# A minibinder for a putative HxlR family regulator

The surface covered by the starting minibinder combines a protruding loop, the strands on either side of it and the edge of a neighbouring helix. It belongs to a putative HxlR family transcriptional regulator from Actinomycetes. Every structure and outcome here is computed, and none rests on a binding measurement.

Target sequence: MQYTGVMTRAEDRSTRDSDIDAALEDPALEADVFARDCGSREVLQDVTSRWGLLALGALYDGDLRFSALRRRVQGVSERMLSVTLQTLERDGFVNRAVLQSIPPKVEYSLTDLGREVAQSLVAVIELVEGRLSDVEQARERYDSR

Starting binder: ELNYTLEEYLDKMEAYLDKEEAYLKENGEATEKNMAKLARIRAFLKEVRENPEDYDLQEVVFILSDMVD

Predicted structure:
Amino acid sequence: MQYTGVMTRAEDRSTRDSDIDAALEDPALEADVFARDCGSREVLQDVTSRWGLLALGALYDGDLRFSALRRRVQGVSERMLSVTLQTLERDGFVNRAVLQSIPPKVEYSLTDLGREVAQSLVAVIELVEGRLSDVEQARERYDSR
Amino acid sequence: ELNYTLEEYLDKMEAYLDKEEAYLKENGEATEKNMAKLARIRAFLKEVRENPEDYDLQEVVFILSDMVD
């Protein structure tokens, strides 16, 4: 369903070969996560990725050094967590603070915007954790077909 | 932001690692785990020194902070 706030732009999307460039510059398209190449979809993918969601959730409880964050997000490699944190920093959700240079001591924290995002993600995490038995029952019913 | 060139920072990190290694050996803490950690850090410093165009100082600091933790 096309939304109403920028309705007029959505209905003009039936035009042609230059539409990819025009679509990428359309502010209404940038705010529509259901459009393939919108900016909002890219950011949503960053925060809902396997490691992005968990990193933001872990930082919601407080600032963490990298090793502490890696311990909280079990299963992530050092490289994947580093890439994830760089992406979240680029998106404006995470800060890095250099507390000491030799040896280096770096702390990660949420920005104000990152905290708003993480709050919603934590709600999803908690819901899944609290209803895991319902999911497992549904899977068992599905798998017994 | 840091008051080092990349080369100066690498030199200071190597000096830090030399002191840390000496401390571990002197105190009977040169375990395989601790020495492997130092070796990984030294290998990264060597990589940066051999490929300085691939790194900037801030990136090196952040990567090293992850390794020394």

The binder's first helix meets the target's loop at S101 to P104. Its third helix lies across the target's R96, V98, V106, Y108 and F66, and its last residue reaches R65 and S67. Each variant is built on, and compared with, the best design so far, called the current lead.

## M13W and S65F

What happens when the binder's M13, in helix 1, and S65, in helix 3, both become aromatic? Computed binding drops steeply, and the starting design remains the current lead. M13 rests against the target's I102 and P104, and S65 against P104 and V106. The variant has no reliable docked arrangement, so its contacts are unknown. Two large rings may crowd the loop, though neither mutation can be blamed individually.

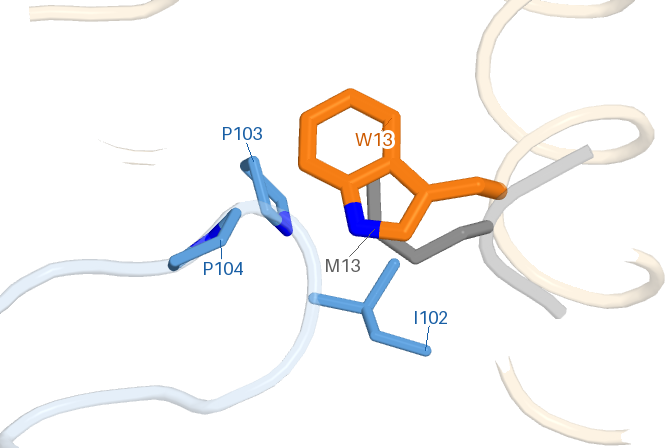
M13W beside the target's I102, P103 and P104, with the old side chain gray, the new one orange and target residues blue. These views use one predicted model apiece and draw its polar contacts as dashes; the text counts only contacts that most of the models share.

## F62E

How does the binder fare with an acid in place of F62, in helix 3? The modelled interaction gets much stronger, and this variant becomes the current lead. The phenylalanine lies against the target's R96 and V98. The glutamate forms a salt bridge with R96, hydrogen bonds to S82 and Y108, and touches F66 and V106. A carboxylate probably suits this cluster of a positive charge and two hydroxyls far better than a nonpolar ring does.

The binder also shifts. Its V61 leaves the target's V98, its Q58 meets Q86 and R96, and its D54 backbone hydrogen bonds to R79.

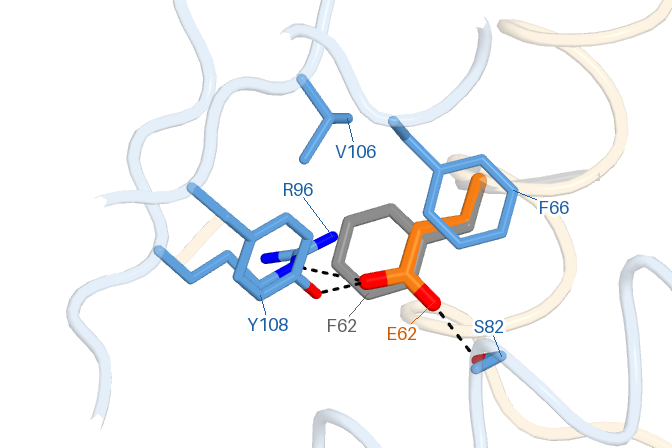
F62E with the target's F66, S82, R96, V106 and Y108, the old binder laid onto the new pose.

## E59M

What follows from exchanging E59, in the binder's helix 3, for methionine? Computed binding goes up, and M59 joins the current lead. The glutamate's salt bridge with the target's R79 disappears, but methionine still lies along R79 and also touches S82. The binder's Y55 gains a hydrogen bond to R79. Arginine has a hydrocarbon stem as well as a charged tip, and nonpolar contact with that stem may be worth more here than an ion pair.

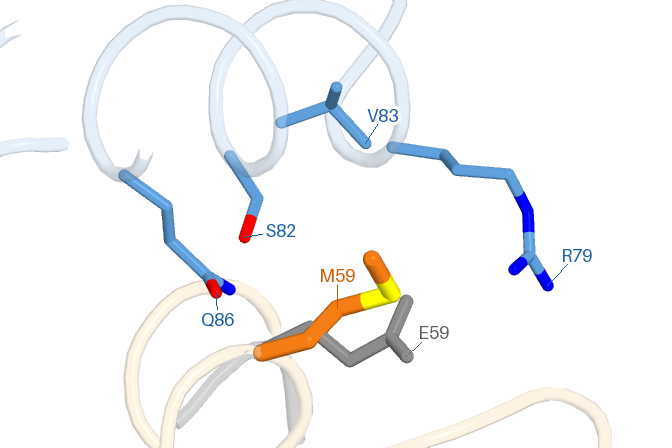
E59M near the target's R79, S82, V83 and Q86.

## N3H

Does histidine at position 3, in the binder's opening loop, make a difference? Predicted binding holds level, so the current lead keeps N3. Neither side chain makes a lasting contact with the target, which probably explains the lack of effect.

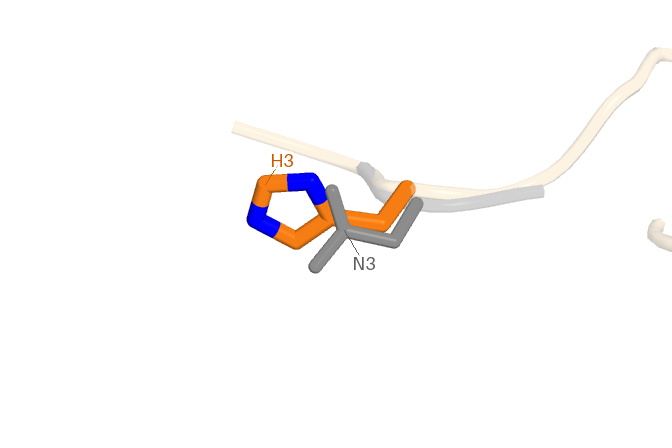
N3H, with no target residue close enough to be drawn.

## E62D and D69E

What if the binder's acid at 62 is shortened while its terminal acid at 69 is lengthened? The modelled interaction gets stronger, and both mutations are carried forward. In the model that contains M59, E62 hydrogen bonds to the target's S82 and Y108 but lacks its earlier salt bridge with R96. D62 makes all three links and also sits against F66 and Y108. The binder's Q58 adds a backbone hydrogen bond with R96.

E69 keeps the salt bridge with the target's R65 and the hydrogen bond to S67 that D69 makes. The contacts therefore suggest a better fit for the shorter acid at 62, but this variant cannot divide the credit.

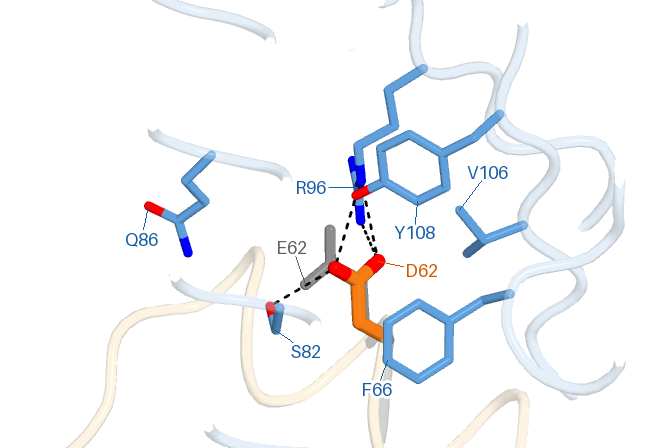
E62D among the target's F66, S82, Q86, R96, V106 and Y108.

## D66Q and E69Y

What comes of replacing two acids at the binder's C-terminal end, D66 in helix 3 and E69? Computed binding goes down, and neither mutation is kept. D66 forms a salt bridge with the target's R70 but also sits near the like-charged E78. Glutamine hydrogen bonds to R70 and no longer touches E78. Y69 leaves the target's R65 and S67 to hydrogen bond with Q100 and lie against P103 and K105. These contacts do not reveal which change is costly.

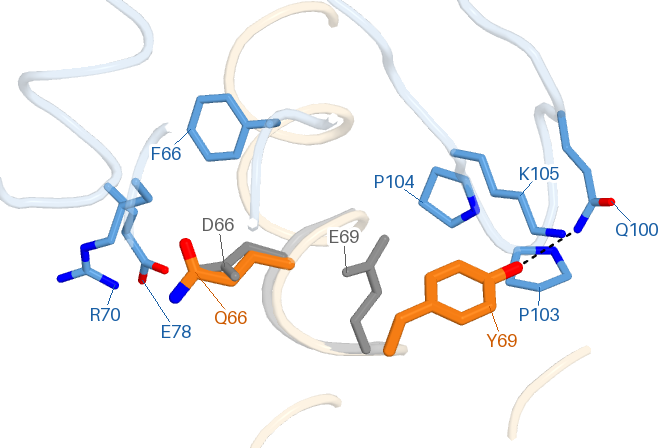
D66Q and E69Y with the target's F66, R70, E78, Q100, P103, P104 and K105.

## D62I

How does a branched, nonpolar side chain do at the binder's position 62? The modelled interaction gets far weaker, so D62 stays. Isoleucine touches the target's F66, S82, R96 and V106, but it can make neither the salt bridge with R96 nor the hydrogen bonds to S82 and Y108. Nearby, the binder's D56 loses its hydrogen bond to Q86, and M59 comes away from R79. Filling this site evidently does not make up for leaving its polar groups without the acid.

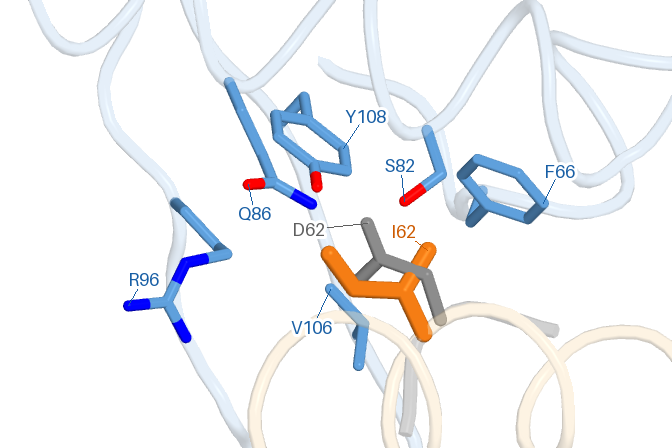
D62I among the target's F66, S82, Q86, R96, V106 and Y108.

## Y9V and D66L

What is the effect of valine at 9, in the binder's helix 1, together with leucine at 66? Computed binding stays about the same, and the current lead is unchanged. Y9 hydrogen bonds to the backbone of the target's S101 and leans on I102, whereas valine only grazes I102. L66 keeps the contacts with the target's F66, S67, R70 and E78, shedding both the salt bridge and the like-charge pairing. Either both mutations matter little or their effects cancel.

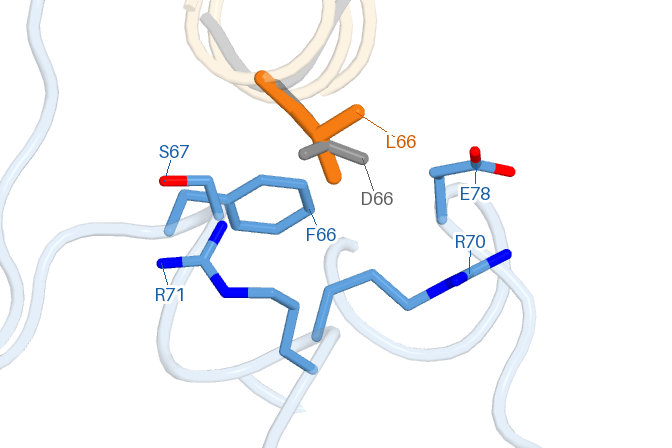
D66L beside the target's F66, S67, R70, R71 and E78.

## Y9F and I63N

What if the binder's Y9 loses its hydroxyl and I63, in helix 3, turns polar? Predicted binding falls sharply, and both mutations are dropped. F9 touches the target's I102 and P104 but cannot hydrogen bond to S101. N63 touches E78, just as isoleucine does, while the binder's D62 loses some contact with S82 and Q58 loses its backbone bond with R96.

The Y9V variant also lacks the S101 bond without a net cost, so suspicion falls on I63N. Asparagine favors helices less than isoleucine does and may unsettle its neighbours, but it is not tested alone.

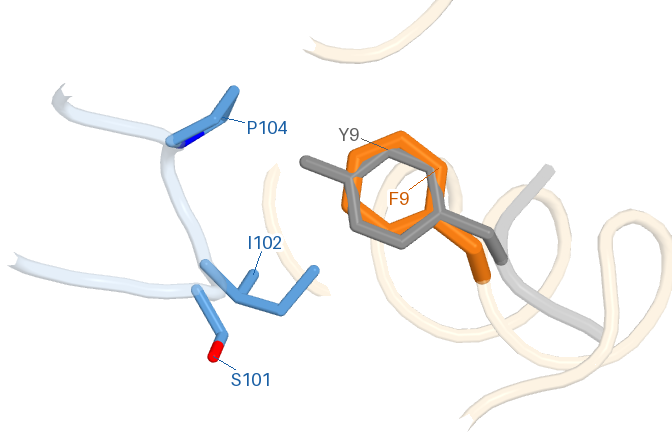
Y9F next to the target's S101, I102 and P104.

## D62P

What does proline do at the binder's position 62? It makes the modelled interaction weaker, and the current lead retains aspartate. P62 touches only the target's F66, giving up the polar links to S82, R96 and Y108. The binder's Q58 also loses its contacts with Q86 and E89, although the M59 backbone picks up a hydrogen bond with S82. The missing carboxylate is the likely cause, and proline may also strain the helix.

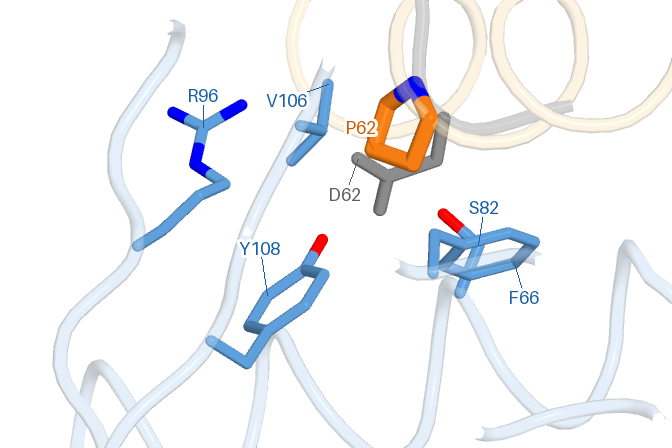
D62P with the target's F66, S82, R96, V106 and Y108.

## D66R

How does the binder respond to a charge reversal at 66? Computed binding hardly moves, and the mutation is not adopted. Arginine trades aspartate's salt bridge with the target's R70 for one with E78, keeping contact with S67 but not F66. With opposite charges side by side on the target, either sign can apparently find a partner.

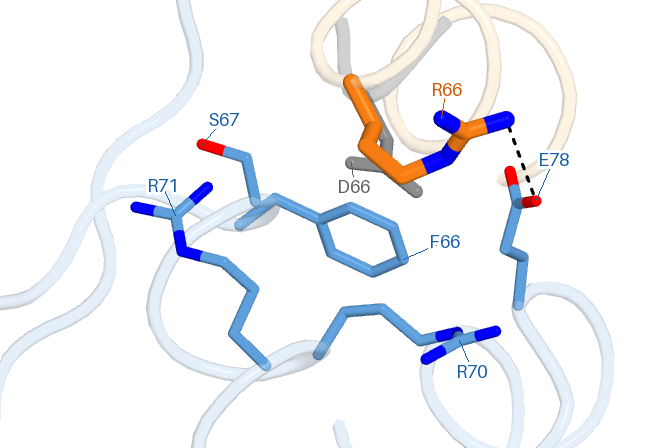
D66R near the target's F66, S67, R70, R71 and E78.

## D66N

And what about a neutral amide at the same position? The modelled interaction is essentially unchanged, so D66 remains. Asparagine touches the target's F66 and S67 and hydrogen bonds to E78, but leaves R70. Losing an attraction and a repulsion together may roughly balance out.

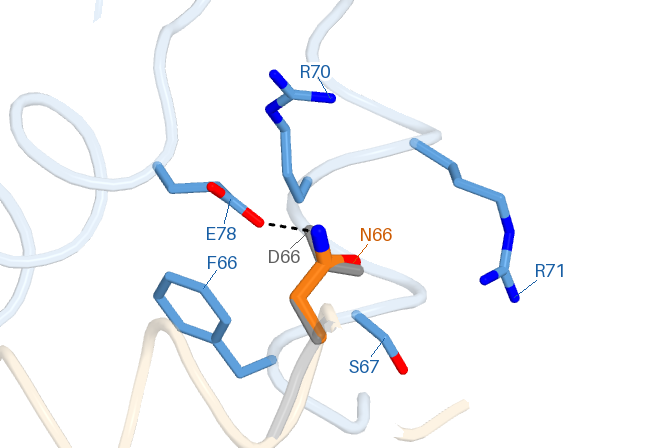
D66N near the target's F66, S67, R70, R71 and E78.

## E69S

What happens when the binder's final residue shrinks to serine? Predicted binding stays level, and the current lead keeps E69. Serine makes only glancing contact with the target's S67 and R71, losing the R65 salt bridge and the S67 hydrogen bond. Those links at the chain's end seem to contribute little, so their loss is unlikely to explain the D66Q and E69Y result by itself.

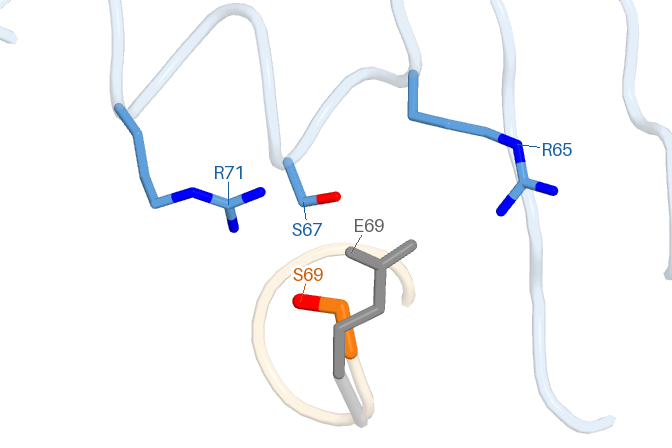
E69S with the target's R65, S67 and R71.

## D54Q

Does glutamine at 54, in the loop before the binder's helix 3, change anything? Computed binding is much as before, and D54 stays. Both residues hydrogen bond to the target's R79 through their backbone, which plausibly makes the side chain unimportant.

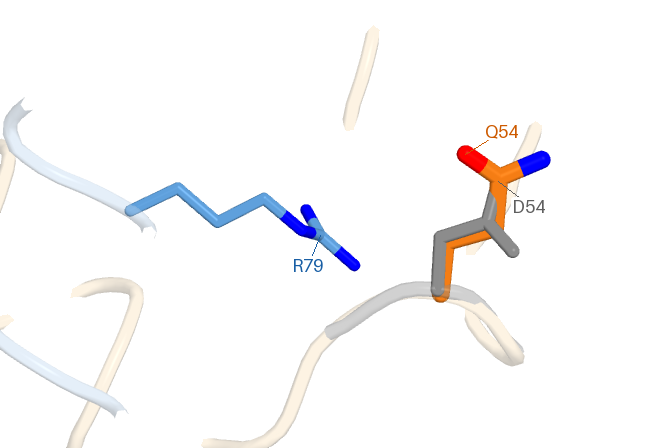
D54Q beside the target's R79.

## M59L

How does leucine compare with methionine at the binder's position 59? The two give a similar modelled interaction, so the current lead keeps M59. Leucine lies against the target's R79 but misses S82, and hydrogen bonds from the binder's D56 to Q86 and from the Q58 backbone to R96 disappear. Nonpolar contact with R79, common to both residues, appears to be the useful feature.

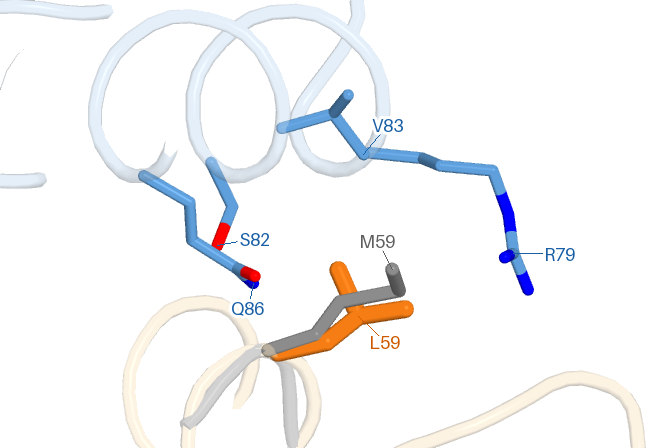
M59L near the target's R79, S82, V83 and Q86.

## M13L and D62S

What results from leucine at 13 and serine at 62 in the binder? Computed binding goes down, and the variant is set aside. L13 only brushes the target's I102 and P104, where methionine sits snugly. S62 touches F66 and hydrogen bonds to R96 and Y108, but has no salt bridge and no link to S82. Losing the acid fits the earlier results at 62, though looser contact with the loop may contribute.

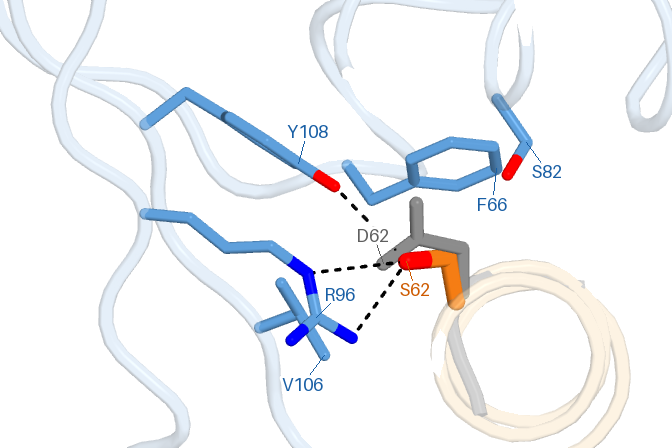
D62S with the target's F66, S82, R96, V106 and Y108.

## The resulting design

The best design overall carries E59M, F62D and D69E. Its predicted binding is far stronger than that of the starting design, and its interface is modelled with confidence.

Final binder: ELNYTLEEYLDKMEAYLDKEEAYLKENGEATEKNMAKLARIRAFLKEVRENPEDYDLQMVVDILSDMVE

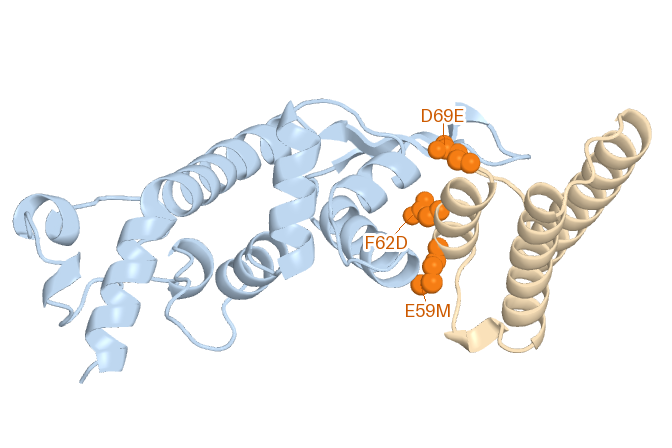
The whole final complex, with the target pale blue, the binder pale orange and the side chains that differ from the start as orange spheres.

## What this target wants

Above all, the predictions favor an acid at binder position 62, facing the target's S82, R96 and Y108, with aspartate in the best design. At 59 they favor methionine or leucine against R79. The binder's Q58 extends this patch to Q86 and E89, while Y9, K12, M13 and Y16 cover the loop around I102. Those contacts are less well tested, as no mutation isolates them.

Position 66 accepts acidic, basic or neutral side chains, and little changes with the single mutations N3H, D54Q and E69S. The predictions argue most clearly against phenylalanine, isoleucine or proline at 62. They also disfavor large aromatics at both 13 and 65, and the pairs Y9F with I63N, D66Q with E69Y, and M13L with D62S.